How does a small protein hold a surface where oily side chains and charges sit side by side? That was the problem posed by this site on the grapevine (Vitis vinifera) retrovirus-related Pol polyprotein from transposon TNT 1-94. Its helices mixed methionines and phenylalanines with acids and lysines, and a nearby loop carried more charges. Every structure and outcome we will look at was a computational prediction, and none came from an assay.

The target sequence: MQPETSGTCMFLTTTRDIWETIRQTYSKVRDASHIHKIKTKIGATKQDTFVVTKYNNIMKSLWLELDYYQNIKMKCSEDAAMMLKFVQSERTFEFLVGLNVEYDQVKVQVLGKEDLPHLNEVLSIIRAEEGMLCLTLQQQKVQVLSPRSQTPHY

The starting 65-residue minibinder: SLAERVLRRFSHELRESGLPEDQRRRLMRRMRRSLREAGGNEALRNRIFQFFLRIAAEIRRRRSQ

A model of the two together, with the target as the first chain:
């Protein structure tokens, strides 16, 4: 009796196997330089003026680009699964680090949870906070922009 | 051990950050759990050390501005 080989890793690598072949026609030194540049961009990327969804999409694009250049040698092993789980936690933290300061309370709440939630759950939490902040700013704008005739002077 | 030294450093950094005690205890439990799950995988353990020290630095940076 033969157990099936680790099919999940093998299924995931079929398309990546094709891309790995194409990538291997390039110099490994060039790949290391690209990896360093992408990691530097990730560390420098902040939410700044972006809405949360745009900021998240920029980070996802950088992580995808990093995965493309990195040679993932631990596919189809238990070590690879544990490392991938941890990498996902690191990426969730990277996302939180780059958020604007108005999210600091929510950031602390998320970081203080028993387990760090998956990035999709964190994104939902942050988008909900973004909506609340938007409502608060709209309320402040209405109060500032509609001064009535002066209150009686006391 | 190295893990014990890093755990003591992490605990110290969290105290200097001003986090409430319950949050510090949760983060310490998370780090210990992560190290247990990594077992003898030295590469993963080193990444866990760096990851938690980065968390402490980020929390302290926000307090210091």
């Amino acid at each position: 009796m033969q157990p099936e080989t680790s099919g999940t890793c093998m299924f995931l690598t079929t398309t990546r196997d094709i891309w790995e072949t194409i990538r291997q026609t390039y110099s490994k030194v060039r790949d290391a330089s690209h990896i360093h540049k992408i990691k530097t961009k990730i560390g420098a990327t902040k939410q700044d003026t972006f809405v949360v969804t745009k900021y998240n999409n920029i980070m996802k694009s950088l992580w995808l680009e990093l995965d493309y250049y990195q040679n993932i040698k631990m596919k189809c092993s238990e070590d690879a699964a544990m490392m991938l789980k941890f990498v996902q936690s690191e990426r969730t933290f990277e996302f939180l680090v780059g958020l604007n300061v108005e999210y600091d309370q929510v950031k602390v709440q998320v970081l203080g949870k028993e387990d760090l939630p998956h990035l999709n759950e964190v994104l939902s939490i942050i988008r909900a906070e973004e909506g609340m902040l938007c409502l608060t700013l709209q309320q402040q704008k209405v109060q500032v922009l509609s001064p009535r005739s002066q209150t009686p002077h006391y | 051990s190295l893990a014990e030294r890093v755990l003591r450093r992490f605990s110290h950094e969290l105290r200097e950050s001003g986090l409430p005690e319950d949050q510090r205890r949760r983060l310490m439990r998370r780090m210990r759990r992560s190290l247990r799950e990594a077992g003898g995988n030295e590469a993963l353990r080193n990444r866990i050390f760096q990851f938690f020290l980065r968390i402490a630095a980020e929390i302290r940076r926000r307090r210091s501005q």

In the starting model, the binder's second helix faced the target loop around Glu114 and Asp115. Its third helix ran across the target's Phe86 and Phe93 toward Asp104.

## Variant 1: Arg30Glu and Arg47Asp

Arg30Glu with Arg47Asp scored far below the starting design. On the binder's second helix, Arg30 had hydrogen-bonded to the backbone of target Leu111 and rested against Glu114. On the third, Arg47 had lain against target Met83 and Phe86 and paired with Glu90. The variant could not be placed reliably, plausibly because both new acids would face target acids.

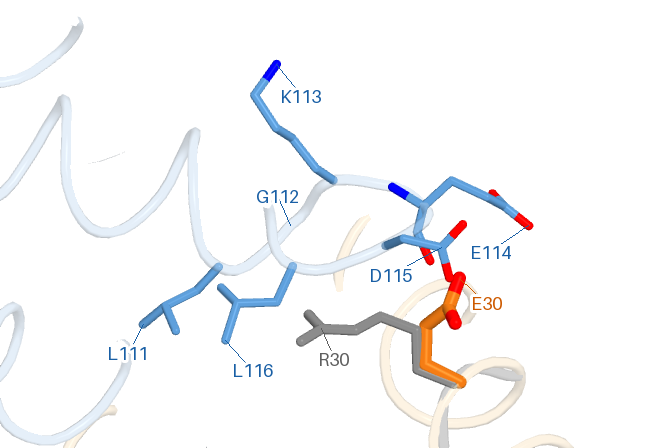
Arg30Glu, overlaid on the earlier pose, with the old side chain gray, the new one orange and target residues Leu111 through Leu116 blue. Throughout, dashed lines are the polar contacts of just the one model drawn; only those that persist from model to model count as bonds in the text.

## Variant 2: Glu37Arg and Glu58Leu

Together, Glu37Arg and Glu58Leu were strongly disfavored by the calculation. Binder Glu37, on the second helix, had only grazed target Met82 and Lys85. Glu58, on the third, had touched target Phe93 and Val97 and formed a salt bridge with Lys107, which leucine cannot make. No dependable complex emerged, and either mutation could have been responsible.

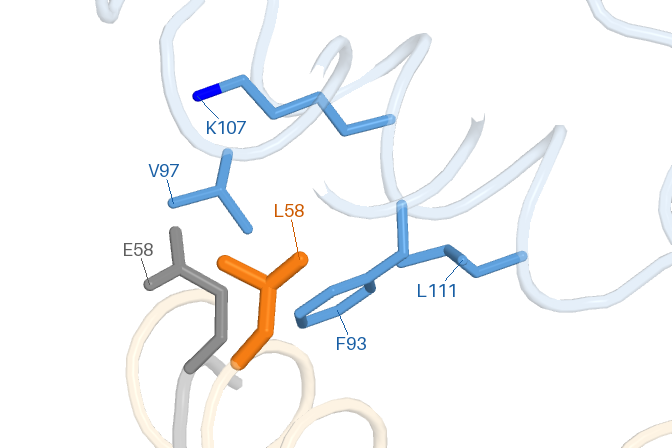
Glu58Leu beside target Phe93, Val97, Lys107 and Leu111.

## Variant 3: Arg29Asn

Arg29Asn scored far below the starting design. This second-helix arginine had formed a salt bridge with target Glu114. Asparagine is shorter and neutral, which may be why the binder's placement became uncertain.

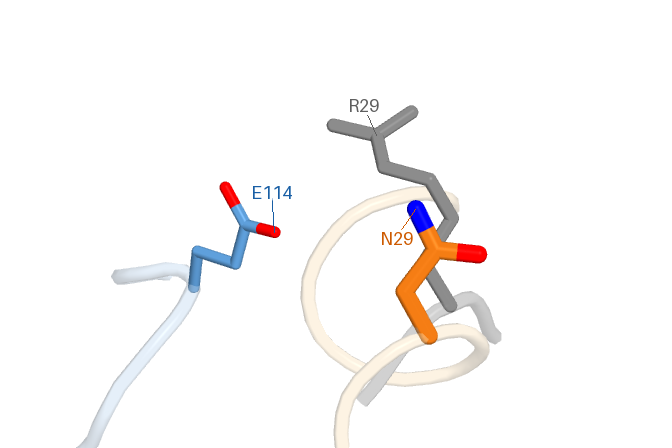
Arg29Asn near target Glu114.

## Variant 4: Phe51Gln

Phe51Gln, in the binder's third helix, was disfavored by the calculation. The ring had nestled among target Phe86, Ser89, Glu90 and Phe93. A flexible, polar amide was probably a poor substitute for that flat surface, and the model gave no trustworthy arrangement.

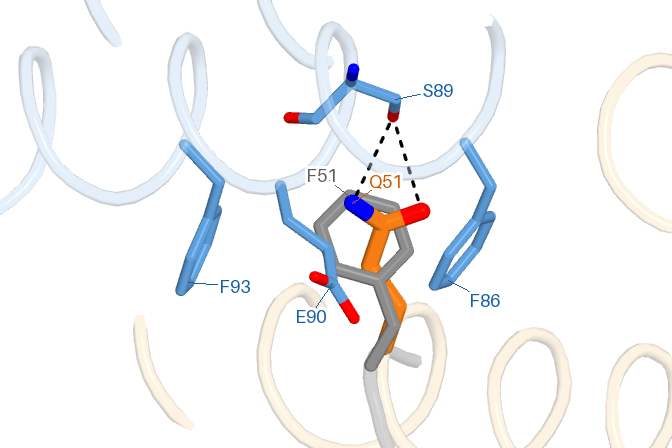
Phe51Gln among target Phe86, Ser89, Glu90 and Phe93.

## Variant 5: Phe51Leu

With Phe51Leu, the binder scored far below the starting design. It too lacked a reliable pose, although leucine is hydrophobic. We can infer that the space by target Phe86 and Phe93 called for more than oiliness, perhaps the shape of a ring.

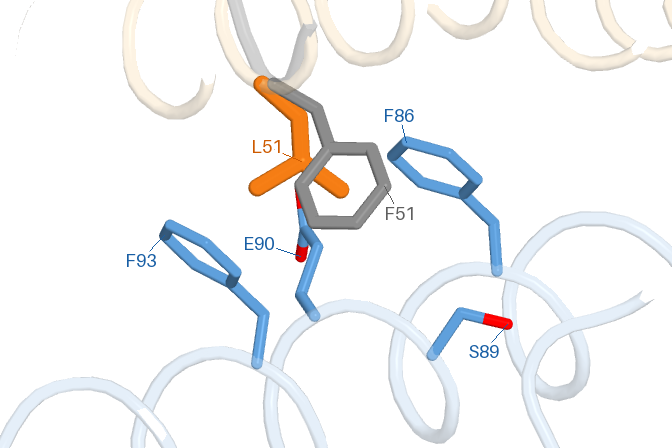
Phe51Leu, overlaid on the earlier pose, with target Phe86, Ser89, Glu90 and Phe93.

## Variant 6: Arg33Tyr and Arg47Ile

The pair Arg33Tyr and Arg47Ile was heavily disfavored. From the binder's second helix, Arg33 had formed salt bridges with target Glu114 and Asp115 and hydrogen-bonded to the Glu114 backbone, while binder Arg47 had paired with target Glu90. Removing these charges may have left the pose unresolved, though their effects could not be separated.

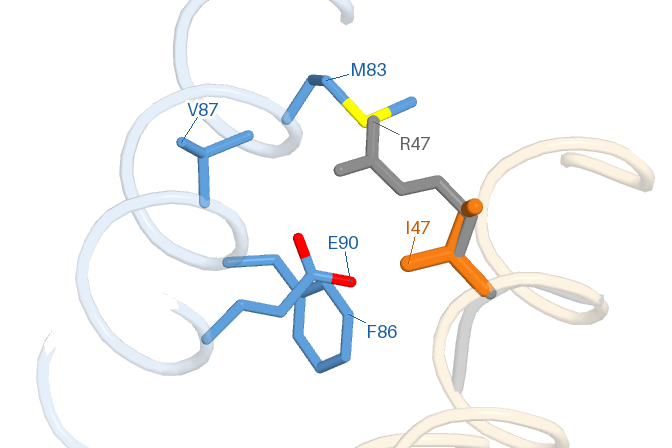
Arg47Ile, overlaid on the earlier pose, with target Met83, Phe86, Val87 and Glu90.

## Variant 7: Gln23Glu

Gln23Glu, on the binder's second helix, scored far below the starting design. The glutamine had merely brushed target Val108, so its contacts did not explain why the variant had no credible pose.

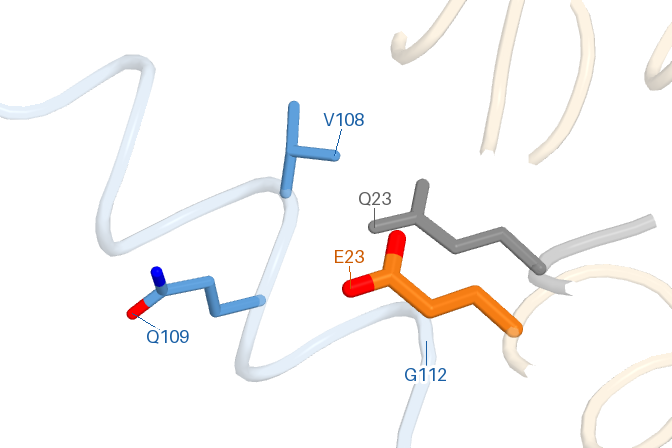
Gln23Glu near target Val108, Gln109 and Gly112.

## Variant 8: Arg30Val

Arg30Val was strongly disfavored by the calculation. Valine's short side chain could not replace arginine's hydrogen bond to the target's Leu111 backbone, and the docking became uncertain. This mutation showed that position 30 mattered on its own, probably through reach and polarity.

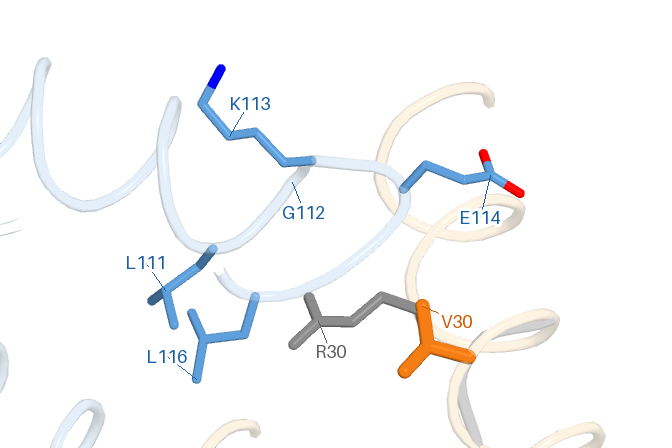
Arg30Val, overlaid on the earlier pose, with target Leu111 through Glu114 and Leu116.

## Variant 9: Leu19Asn

Leu19Asn, in a binder loop, scored far below the starting design. Leucine had made only glancing contact with target Val108, too little to explain the loss of a reliable pose. It may instead have supported the binder's own fold.

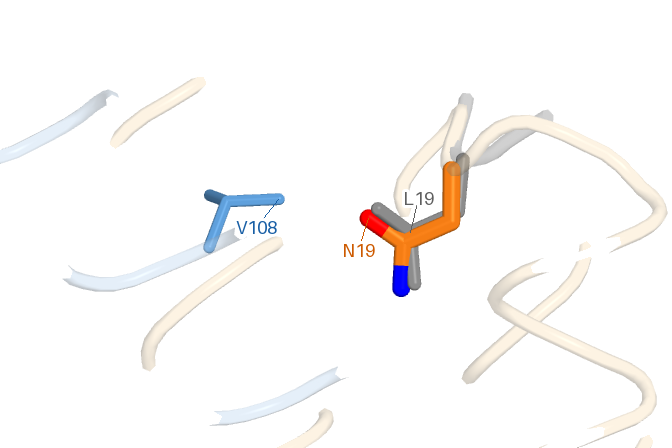
Leu19Asn, overlaid on the earlier pose, near target Val108.

## Variant 10: Arg33Glu

The mutation Arg33Glu was sharply disfavored. It put an acid where arginine had paired with target Glu114 and Asp115. Attraction presumably turned to repulsion, and the model could not settle on a complex.

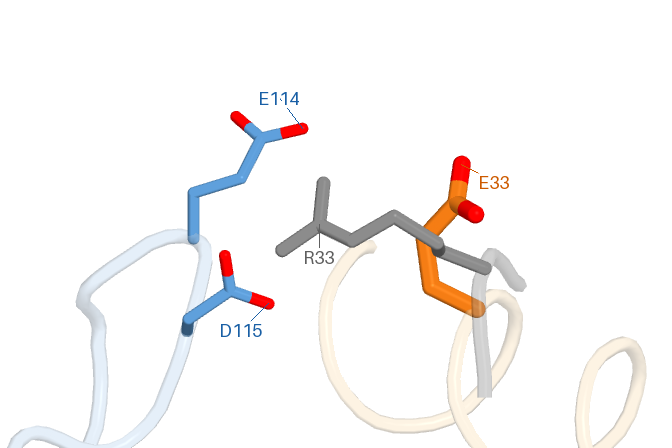
Arg33Glu beside target Glu114 and Asp115.

## Variant 11: Ser34Asp and Phe51His

Ser34Asp with Phe51His scored above the starting design and became the current lead. Binder His51 kept the ring contacts with target Phe86, Glu90 and Phe93 and added a hydrogen bond to Ser89. On the second helix, Asp34 just reached target Phe86, where serine had made no consistent contact. Meanwhile, binder Arg33 lost its salt bridge with target Glu114.

Histidine offers an appealing explanation, since it is both flat and polar, like this patch of aromatic rings beside a hydroxyl. But neither mutation was tried alone, so the credit belonged to the pair, and both were carried forward.

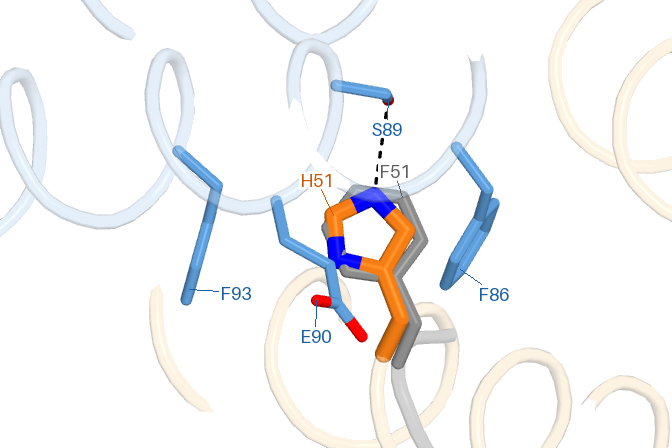
Phe51His among target Phe86, Ser89, Glu90 and Phe93.

## Variant 12: His51Tyr and Glu58Leu

Combining His51Tyr and Glu58Leu gave a variant that scored far below the current lead. Tyrosine touched the same neighbors but lacked the hydrogen bond to target Ser89. Leucine kept target Phe93 but lost Val97 and the Lys107 salt bridge. Polar links elsewhere also disappeared, including a salt bridge from binder Glu37 to target Lys85. The cost could not be assigned to either mutation.

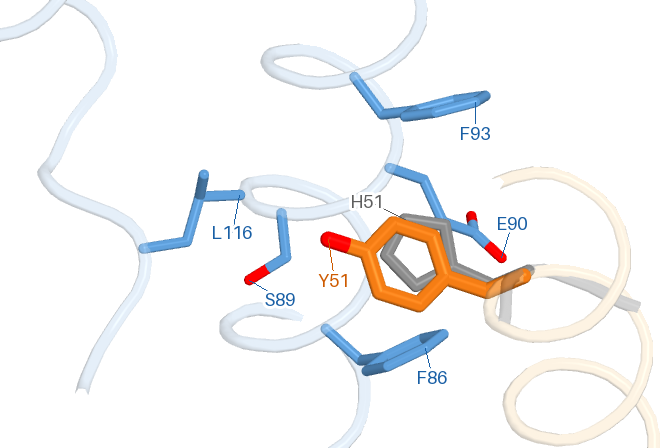
His51Tyr with target Phe86, Ser89, Glu90, Phe93 and Leu116.

## Variant 13: Arg26Phe and Arg47Asp

Arg26Phe plus Arg47Asp was strongly disfavored by the calculation. In the current lead, second-helix Arg26 had hydrogen-bonded to the backbone of target Gly112 and leaned on Glu114. The variant had no dependable pose. Repulsion between binder Asp47 and target Glu90 was again plausible, but the phenylalanine may have contributed.

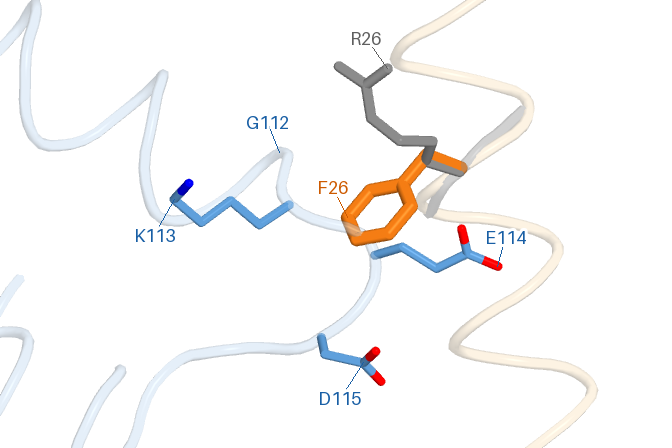
Arg26Phe, overlaid on the earlier pose, with target Gly112 through Asp115.

## Variant 14: Arg26Leu

Arg26Leu scored below the current lead. Leucine stayed against target Glu114 but gave up the hydrogen bond to Gly112. Binder Arg33 also lost its bond to the target's Glu114 backbone, and binder Arg47 came away from target Phe86.

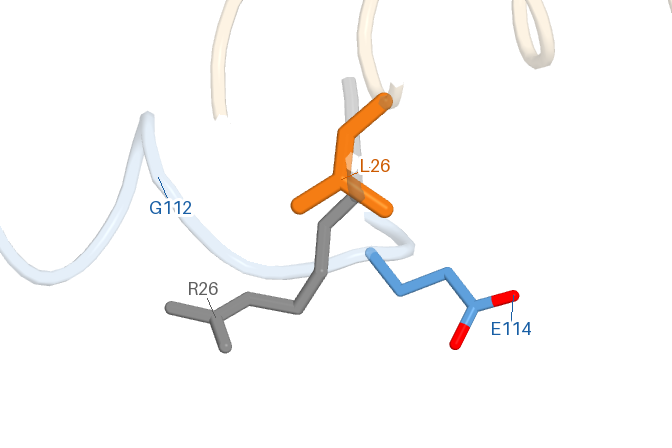
Arg26Leu near target Gly112 and Glu114.

## Variant 15: Arg26Pro

Arg26Pro scored about level with the current lead and was not kept. Like leucine, proline touched target Glu114 without bonding to Gly112. Losing that bond therefore could not by itself explain the leucine result, which may have owed more to the changes elsewhere.

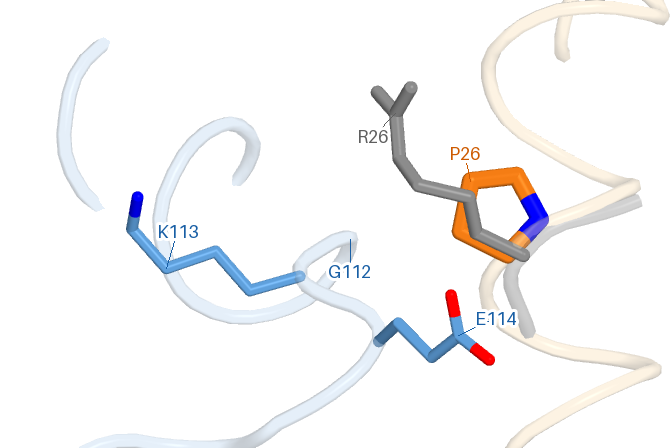
Arg26Pro near target Gly112, Lys113 and Glu114.

## Variant 16: Leu44Phe

Leu44Phe, on the binder's third helix, was neither favored nor disfavored, so leucine stayed. Both side chains covered target Met82, Met83 and Phe86, suggesting that this oily patch accepted either shape. Contacts shifted at binder Arg47 and Arg62 with no evident net effect.

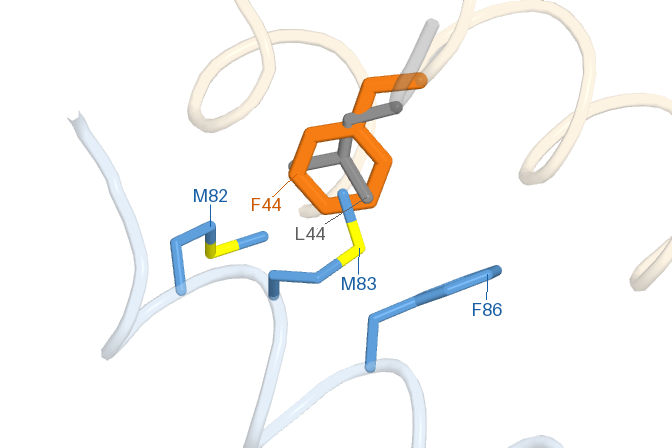
Leu44Phe against target Met82, Met83 and Phe86.

## Variant 17: Leu27Trp

With Leu27Trp on its second helix, the binder scored far below the current lead. Leucine had rested on target Gly112, whereas tryptophan lay against Leu111 and hydrogen-bonded to its backbone. Other contacts appeared too, but binder Arg33 and Arg62 lost their bonds to the target backbone. The bulky ring may have displaced its neighbors, at a cost the new contacts did not repay.

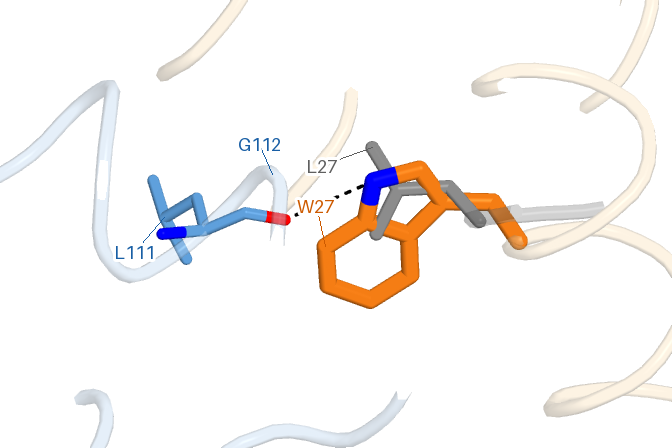
Leu27Trp beside target Leu111 and Gly112.

## Variant 18: Arg62Ala

Arg62Ala was favored by the calculation and was carried into the current lead. Near the end of the third helix, arginine had formed a salt bridge with target Asp104 and bonded to the Val97 backbone, but it also sat close to the positive Lys107. Alanine simply touched Asp104.

Binder Arg61 now took over the salt bridge and Arg63 reached target Val108, although binder Glu58 came near the like charge of Asp104. The small side chain may have eased crowding or repulsion and let its neighbors engage.

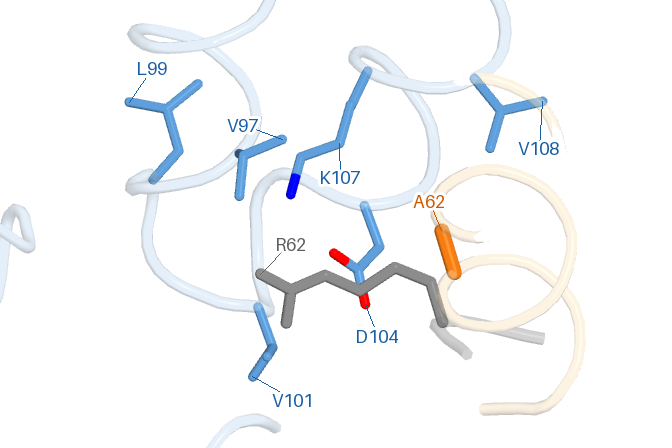
Arg62Ala with target Val97, Asp104, Lys107 and Val108.

## Variant 19: Leu44Phe

Leu44Phe, now made alongside Ala62, scored about the same as the current lead and was not adopted. The ring again met the same target residues as leucine, Met82, Met83 and Phe86, with no apparent benefit from its extra size.

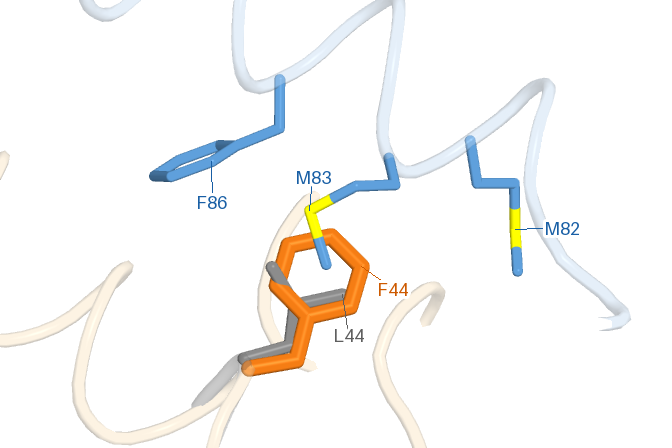
Leu44Phe beside target Met82, Met83 and Phe86.

## The design and the site

The best design overall carried Ser34Asp, Phe51His and Arg62Ala. It scored far above the start, and its interface was predicted with confidence.

Its sequence: SLAERVLRRFSHELRESGLPEDQRRRLMRRMRRDLREAGGNEALRNRIFQHFLRIAAEIRRARSQ

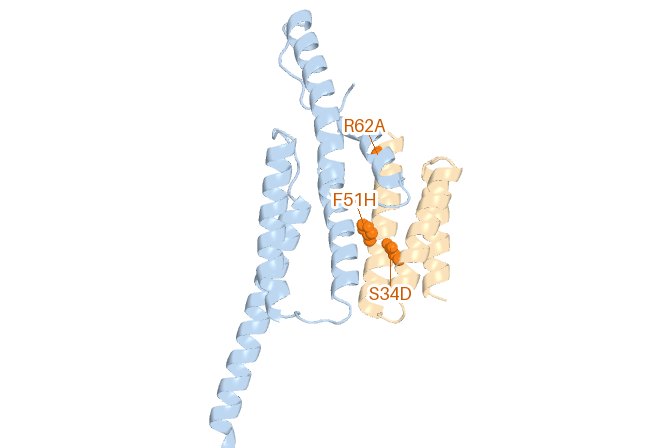
The whole final complex, with the target pale blue, the binder pale orange and side chains that differ from the start as orange spheres.

So what did this target want from a binder? Along the third helix, the predictions favored hydrophobic contact edged with matching charges. Leucine or phenylalanine served at binder position 44, while Ile48 and Ile55, never varied, covered target Phe86 and Phe93. At position 51 they favored a compact ring over leucine or glutamine, with the best result from histidine accompanied by Asp34. Binder Arg47 and Glu58 paired with target Glu90 and Lys107, although both were tested only in double mutations.

Facing the target's Glu114 and Asp115, the predictions favored long, positive side chains at binder positions 29, 30 and 33. Position 26 was more forgiving, accepting proline though not leucine. At position 62, beside the opposing charges of target Asp104 and Lys107, they favored alanine over arginine.

The changes to avoid, by these calculations, were shortening or reversing the charge of those arginines at 29, 30 and 33, and putting tryptophan at 27. The predictions also favored keeping binder Leu19 and Gln23, which scarcely met the target yet proved costly to replace.